Designing a minibinder against a DUF4919 protein

The target is a DUF4919 domain-containing protein from Bacteroidota, and the sequence shown may be just one domain of it. The binding site is largely helical, with loops and short strands alongside, and mixes aromatic, aliphatic and charged side chains.

Target sequence: MKTKFLSLLVLCFISASVWAQATKNTAAIADARKRLTQIYEKDQKERSAYDAIERQYGWGAKEAQDARQKIKDMDKEHLVEVEKIISQVGGYPGKSLVGQPLDQVAFLIIQHSTDRMVHEKYLPMVTEAAQKGELDKAGVAFLTDQVKVQKKEKQIYGTQIHINNQGQKDVYPIEDEANVDQRRKQMELEPMSAYLARMGVKK

Starting binder, 75 residues in four helices and their loops: DEEDEEQLEEVLNGEMVDADTADRLMDRLHELEKESDDVDEETKRKRRILRLKFRSYFFGQPLDEFLAARGLRRR

The two are predicted to dock like this:
Amino acid sequence: MKTKFLSLLVLCFISASVWAQATKNTAAIADARKRLTQIYEKDQKERSAYDAIERQYGWGAKEAQDARQKIKDMDKEHLVEVEKIISQVGGYPGKSLVGQPLDQVAFLIIQHSTDRMVHEKYLPMVTEAAQKGELDKAGVAFLTDQVKVQKKEKQIYGTQIHINNQGQKDVYPIEDEANVDQRRKQMELEPMSAYLARMGVKK
Amino acid sequence: DEEDEEQLEEVLNGEMVDADTADRLMDRLHELEKESDDVDEETKRKRRILRLKFRSYFFGQPLDEFLAARGLRRR
């Protein structure tokens, strides 16, 4: 009798402790989803507003310059918020935690940064998230190549395209280009030839 | 300034720049165009290529098209 009562009390305390931790995790997840939604909605709204301003006034106009500065400021603020969310949930806020399409928002904000050090800082985390199925692999392949090109290194997956001296779209140099489609397939990318055709690159 | 014009030539020759640098150099290019719009055809061609490069740098890589297809978009 006494031993059975003690075992029941221990089970009750363990259950209460598990329930309290689950409730705390649920609240943190709900907060992360709300903040990621707000970030995504503002990001889309302001970039759409910029599109309209550029169409109306042209790229070089004062209005477009001011709108680009507003987006740069917004991107910095959003990065701070994303970093807080990552800290609060203890990792990349991916598919199992926040669902689709919110699973891509933190990645989007990281990619938007103009600071190369930010890309390098978070590339391991988002790579791991993609390997675990928490984030689409294709986006991580693009960020990987962006970091390579920013460091003046050959890209891995052939995702980065530029305008050459002739005003034509061209591909930045690719590491071991003969085997690039093998690497692209691992990241769920279409074959290089299909990609280049879709992007209008004549190779 | 002299550093900006050197960077414009480096970009023309293939140097990659981040979006903030591209925006600053585009402003410099606009200043040059206002100062001297009666220039030879080679200079006009170089300026056109530079404008294409800078727009590409700010609006980013094809990733924006990928994210747009999934309901996420970057400009």

The structures and binding changes all come from a computer model judging predicted interfaces, not from measurement. Each round changes binder residues in the current lead, the best design so far, and is compared with it.

Problem: In round 1, what happens when Phe58, in a loop, goes to Leu and Arg70, in helix 4, goes to Ile?

Solution: Predicted affinity is about the same, so the starting design remains the lead. Leu58 keeps contact with target Trp59 but not Arg68, and Ile70 gives up a salt bridge to target Asp136. Neither lost contact seems essential.

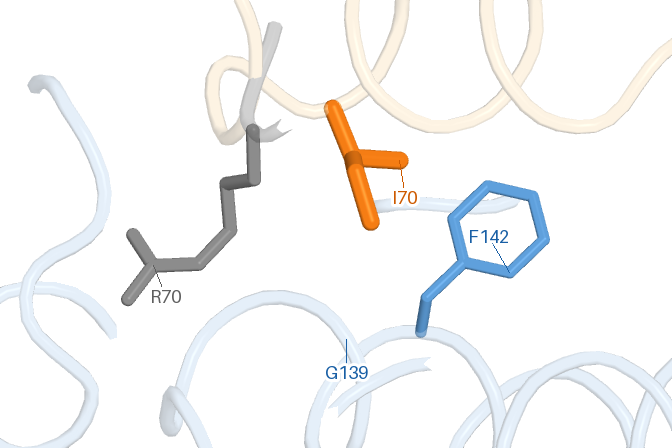
Arg70 to Ile near target Gly139 and Phe142, old binder overlaid on the new pose, with the old side chain gray, the new orange and target residues blue. In every panel, a dashed line is a polar contact in that particular model; only those that persist from model to model count as bonds in the text.

Problem: Round 2 changes Asp23 to Glu and Asp27 to Leu, both in helix 2. How does the design fare?

Solution: It is a better predicted binder and becomes the current lead. The longer Glu23 keeps the salt bridges to target Arg68 and Lys72 and also lies against Trp59. Leu27 trades a hydrogen bond to target Gln65 for packing against Gln65 and Trp59. Covering the tryptophan's broad ring may help, though either change could be responsible.

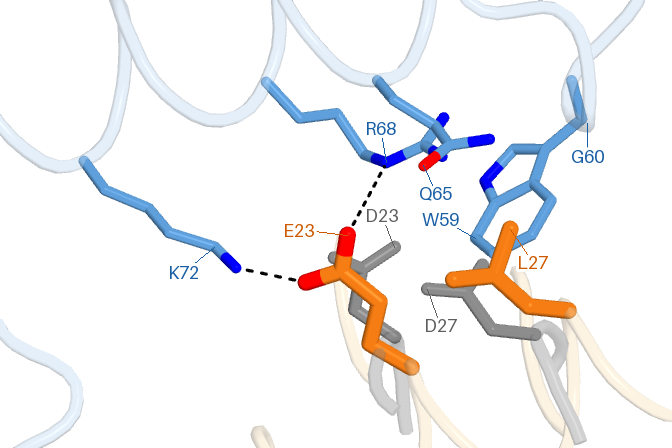
Asp23 to Glu and Asp27 to Leu beside target Trp59, Gln65, Arg68 and Lys72.

Problem: What follows in round 3 from Arg45 to Leu in helix 3 and Phe66 to Tyr in helix 4?

Solution: Predicted affinity holds level, and neither change is kept. Arg45 only grazes target Asn165, and Leu45 has no lasting contact. Tyr66 meets target Ala138, Gly139 and Phe142 just as Phe did, so its hydroxyl appears to add little.

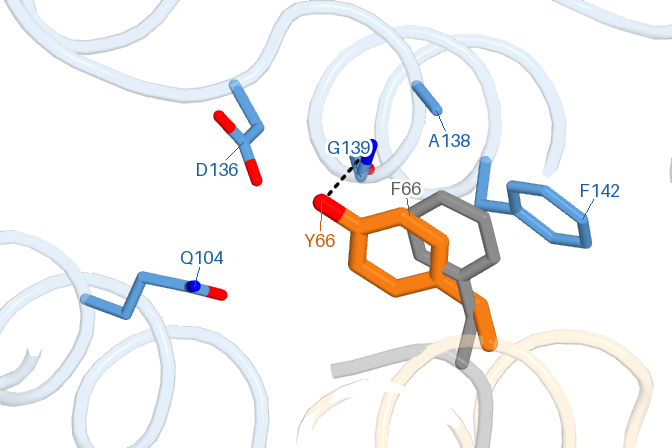
Phe66 to Tyr near target Ala138, Gly139 and Phe142.

Problem: Round 4 tries Leu52 to Phe in helix 3 and Leu67 to Met in helix 4. What is the effect?

Solution: The pair is expected to reduce affinity and is dropped. Position 52 still rests on target Ile163, and position 67 remains marginal. Elsewhere, binder Pro62 leaves target Met199 and binder Arg73 nears the like-charged target Arg47, so the cost may be indirect.

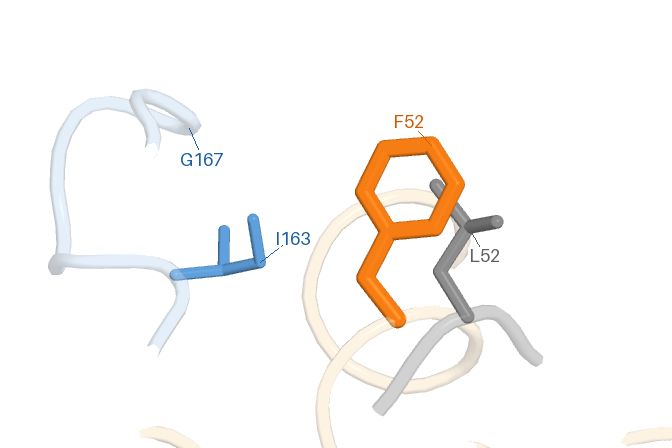
Leu52 to Phe beside target Ile163 and Gly167.

Problem: How does round 5 go, with Leu12 to Gln in helix 1 and Leu72 to Phe in the tail?

Solution: Predicted binding is essentially unchanged, and the lead stands. Position 12 brushes target Asn165 either way. Phe72 extends from target Tyr40 to Gln104 and Val105, but wider contact brings no evident gain.

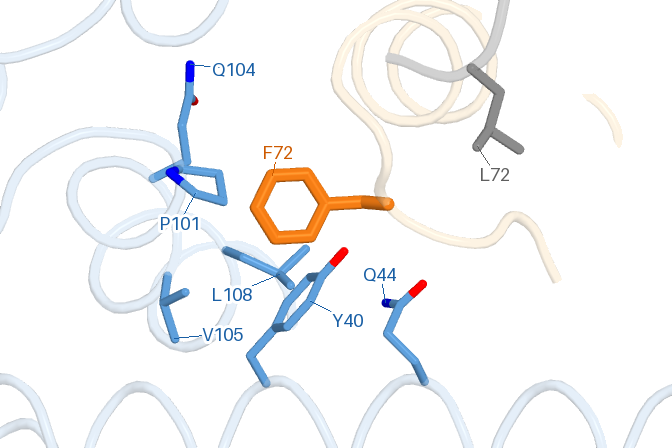
Leu72 to Phe near target Tyr40, Gln104 and Val105, with the old binder overlaid.

Problem: Round 6 pairs Ile49 to Thr in helix 3 with Leu72 to Asp. What results?

Solution: Expected affinity stays about level, so both are set aside. The smaller Thr49 holds target Asn165 and Gly167 but loses Gln166. Asp72 leaves target Tyr40 and approaches the similarly negative Asp136 as the pose shifts, suggesting that the tail tolerates even an awkward charge.

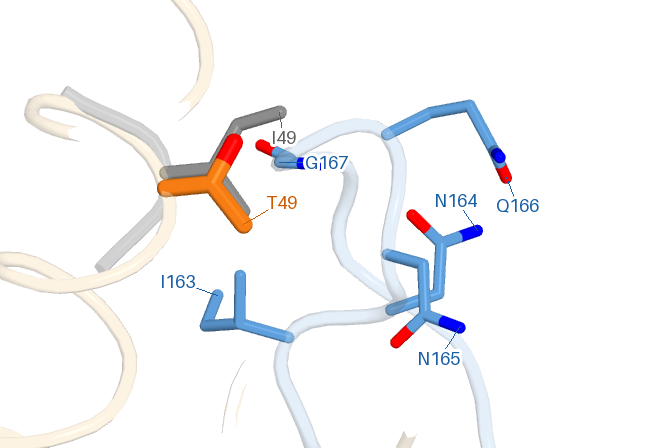
Ile49 to Thr beside target Asn165, Gln166 and Gly167.

Problem: What do Glu10 to Ala in helix 1 and Leu63 to Phe in helix 4 do in round 7?

Solution: They give a comparable predicted binder and are not kept. Position 10 makes no stable target contact. Phe63 adds target Phe107 and Gly139 to the leucine's partners, Gln111 and Phe142, so a ring fits without obvious benefit.

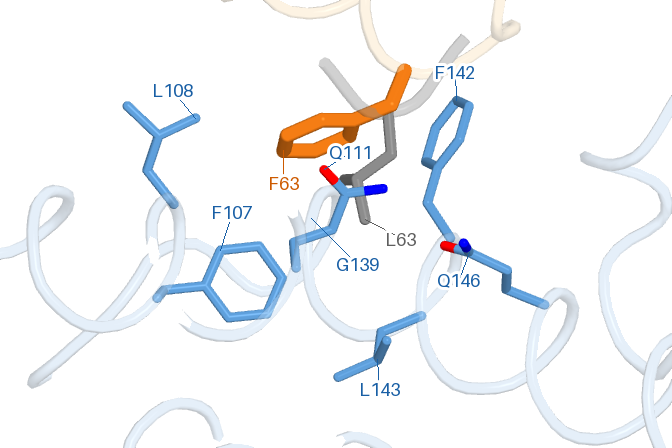
Leu63 to Phe among target Phe107, Gln111, Gly139 and Phe142.

Problem: Round 8 combines Ile49 to Thr with Leu72 to Ile. Where does that leave the design?

Solution: Predicted affinity is similar, and the lead stays. Thr49 again loses target Gln166, while Ile72 keeps Tyr40 and adds Leu108. Neither position appears very selective.

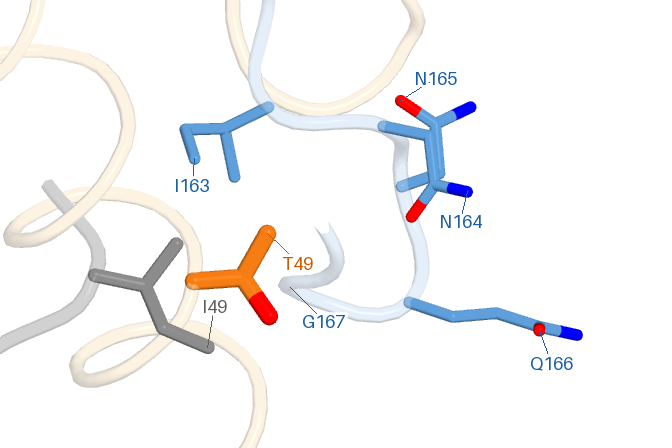
Ile49 to Thr alongside target residues Ile163 through Gly167.

Problem: In round 9, what comes of His30 to Leu in helix 2 and Phe59 to Pro in the loop after helix 3?

Solution: Predicted affinity is higher, making this the current lead. His30 lay against target Gly60, whereas Leu30 meets Trp59, a natural partner for a hydrocarbon side chain. Binder Phe59 had no persistent contact in the previous lead, and Pro59 only skims target Tyr50. Extra cover for the tryptophan or a stiffer loop could explain the gain.

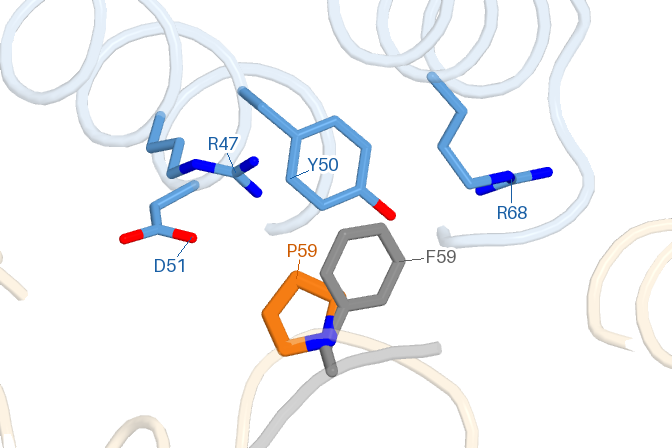
Phe59 to Pro near target Arg47, Tyr50 and Arg68.

Problem: How do Phe66 to Met and Leu72 to Val play out in round 10?

Solution: Predicted binding is much as before, and neither is retained. The pose shifts, taking position 66 from target Ala138, Gly139 and Phe142 to Leu108 and His112, and position 72 from Gln104 to Asp136. This end of the binder seems to have several comparable placements.

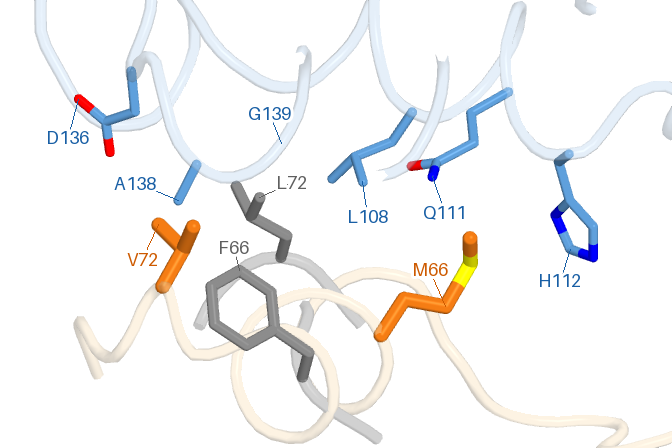
Phe66 to Met and Leu72 to Val near target Leu108, His112 and Asp136, with the old binder overlaid.

Problem: Round 11 brings Phe58 to Tyr and Leu72 to Phe. What is the outcome?

Solution: Expected affinity is about equal, so the lead remains. Tyr58 loses target Trp59 and finds no regular partner, while Phe72 moves from target Gln104 to Ala138 and Gly139 in a shifted pose. Ring packing at 58 looks dispensable.

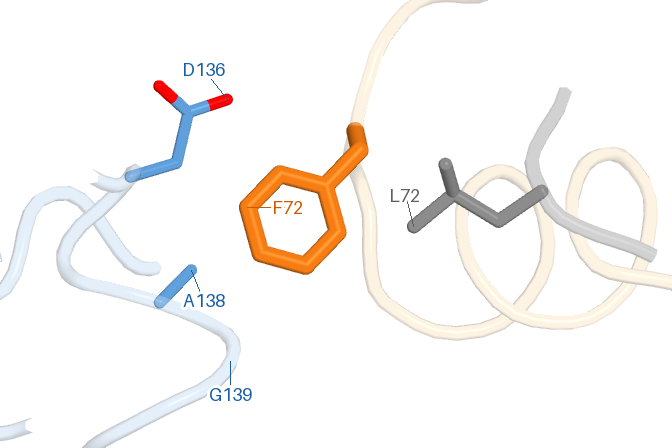
Leu72 to Phe near target Asp136, Ala138 and Gly139, with the old binder overlaid.

Problem: What happens in round 12 with Leu12 to Ala and Leu27 to Lys?

Solution: The design is a poorer predicted binder and is discarded. Position 12 stays peripheral. Lys27 keeps target Gln65 but loses Trp59 and Gly60, and binder Glu23 and Leu30 also come off Trp59. Uncovering that ring is a plausible cause.

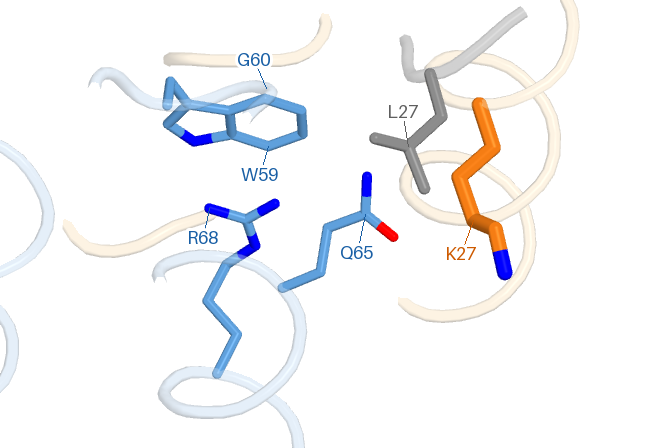
Leu27 to Lys near target Trp59, Gly60 and Gln65.

Problem: Round 13 makes Leu12 to Val and Glu23 to Thr. How does it compare?

Solution: Predicted affinity is far lower, and the lead is retained. Val12 remains at the fringe. Short, neutral Thr23 still touches target Trp59 but forfeits the salt bridges to Arg68 and Lys72, and the pose shifts. Asp and Glu both make those bridges, so the missing negative charge is the likely cause.

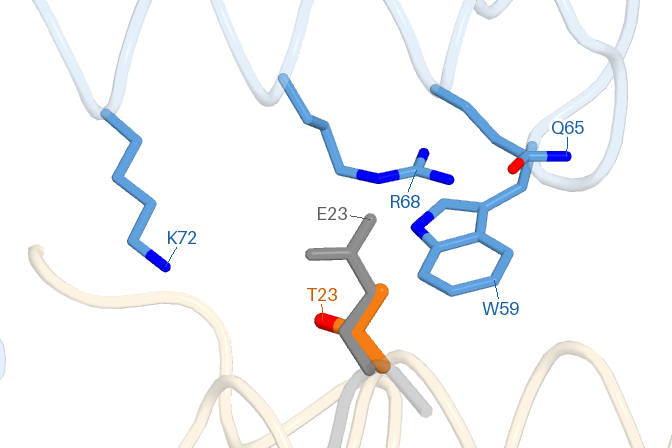
Glu23 to Thr beside target Trp59, Arg68 and Lys72.

Problem: What does round 14 yield, with Ser56 to Gln in helix 3, Leu63 to Tyr and Arg70 to Glu?

Solution: Together they are expected to enhance affinity, giving a new lead with a shifted pose. Gln56 reaches target Ile163, where Ser had no steady partner. Tyr63 keeps target Gln111 and Phe142 and adds Phe107, Leu108 and Gly139. With its charge reversed, position 70 exchanges target Asp136 for a salt bridge to Arg184, a hydrogen bond to the Glu190 backbone and packing against Leu189 and Tyr195. This may anchor helix 4, but no single change can be credited.

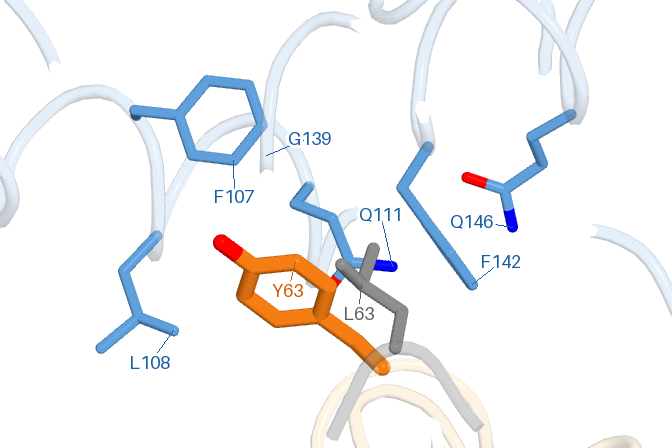
Leu63 to Tyr among target Phe107, Leu108, Gln111 and Phe142.

Problem: In round 15, what is the effect of Gln56 to Glu and Phe58 to Ala?

Solution: Predicted affinity scarcely moves, so the lead stands. Glu56 loosens contact with target Ile163, and Ala58 gives up target Tyr50, Arg68 and Ile71. The contacts do not explain why these losses cost so little.

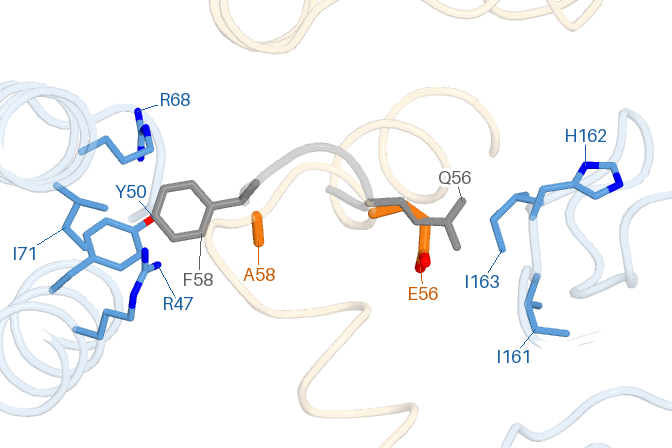
Phe58 to Ala and Gln56 to Glu, with target Tyr50, Arg68, Ile71 and Ile163.

Problem: Round 16 tries Leu12 to Ile, Met16 to Leu in the first loop, and Glu65 to Leu in helix 4. What follows?

Solution: Predicted affinity is lower, and none is kept. Ile12 remains marginal, and Leu65 settles on target Met199, which Glu only grazed. Branched Leu16 keeps target Val149 but loses Gln150. The pose also shifts, taking binder Phe58 off target Tyr50 and Ile71, so the cause is unclear.

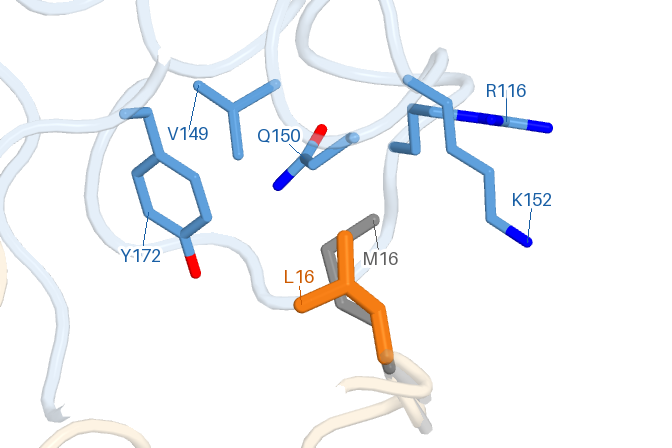
Met16 to Leu beside target Val149 and Gln150.

Problem: How does round 17 turn out, with Met16 to Glu and Leu27 to Asn?

Solution: These changes are expected to reduce affinity and are dropped. Glu16 replaces packing on target Val149 and Gln150 with a hydrogen bond to Tyr172, while Asn27 keeps target Trp59 but loses Gln65. Polar groups may be poor substitutes for nonpolar packing at either position.

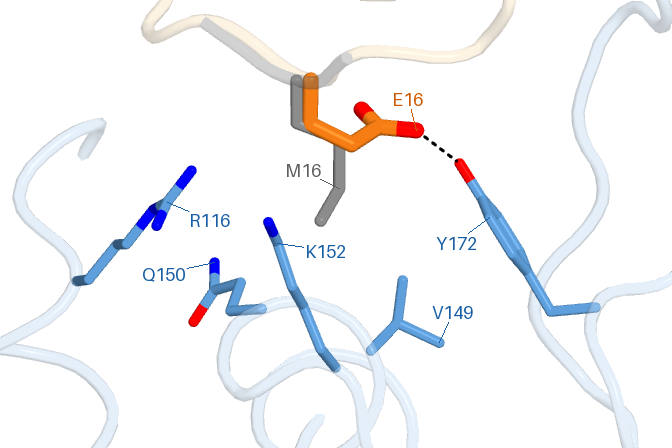
Met16 to Glu near target Val149, Gln150 and Tyr172.

Problem: What do Asp4 to Phe in helix 1 and Phe58 to Ser bring in round 18?

Solution: The result is a better predicted binder and takes the lead. Position 4 has no lasting target contact either way. Ser58 hydrogen bonds to target Trp59, while binder Pro59 leaves target Arg47, His112 and Thr114 to take over the phenylalanine's place against Tyr50, Arg68 and Ile71. Ala58 brought no gain, so the hydroxyl may matter, though an indirect effect of Phe4 remains possible.

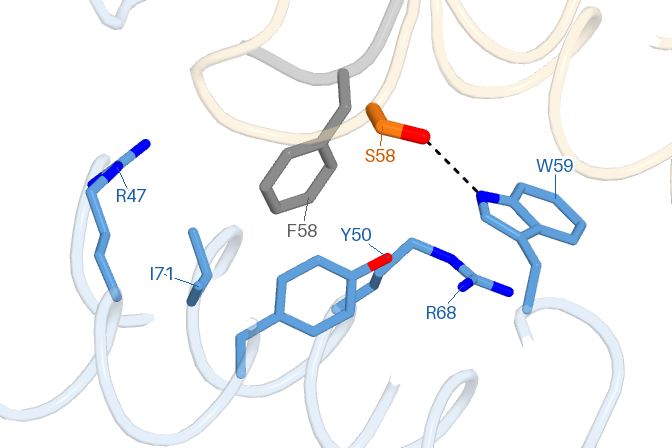
Phe58 to Ser near target Tyr50, Trp59, Arg68 and Ile71.

The round 18 design is the best overall, carrying the changes from rounds 2, 9, 14 and 18. Its predicted affinity is far higher than at the start, and its interface is modelled with confidence.

Final sequence: DEEFEEQLEEVLNGEMVDADTAERLMLRLLELEKESDDVDEETKRKRRILRLKFRQYSPGQPYDEFLAAEGLRRR

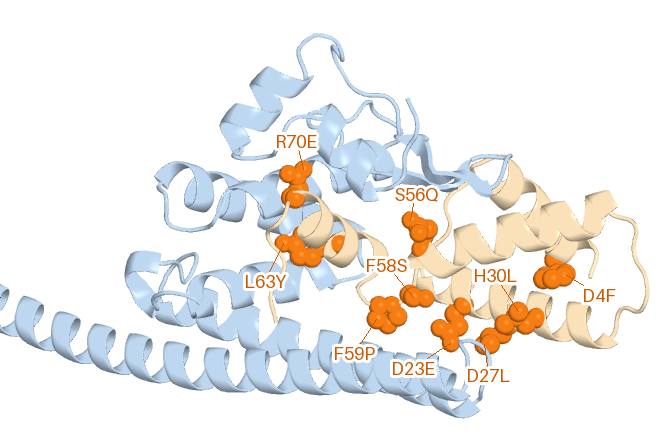
The final complex, target pale blue and binder pale orange, with side chains that differ from the start as orange spheres.

The predictions favor an acidic side chain at binder position 23, facing target Arg68 and Lys72, and nonpolar ones at 26, 27 and 30 around target Trp59. In the loop, they favor a small hydrogen-bonding Ser58 beside Pro59, which rests on target Tyr50 and Ile71. Helix 4 does best with Tyr63 and Phe66 against target Phe142 and Glu70 paired with target Arg184. Binder Met16 covers target Val149, while binder Leu52, Lys53 and Gln56 gather around target Ile163.

Above all, the predictions argue against losing the charge at 23. They also discourage polar residues at 27, replacing Met16 and enlarging Leu52, although each was tried alongside other changes. Added bulk at 72 brings no predicted gain.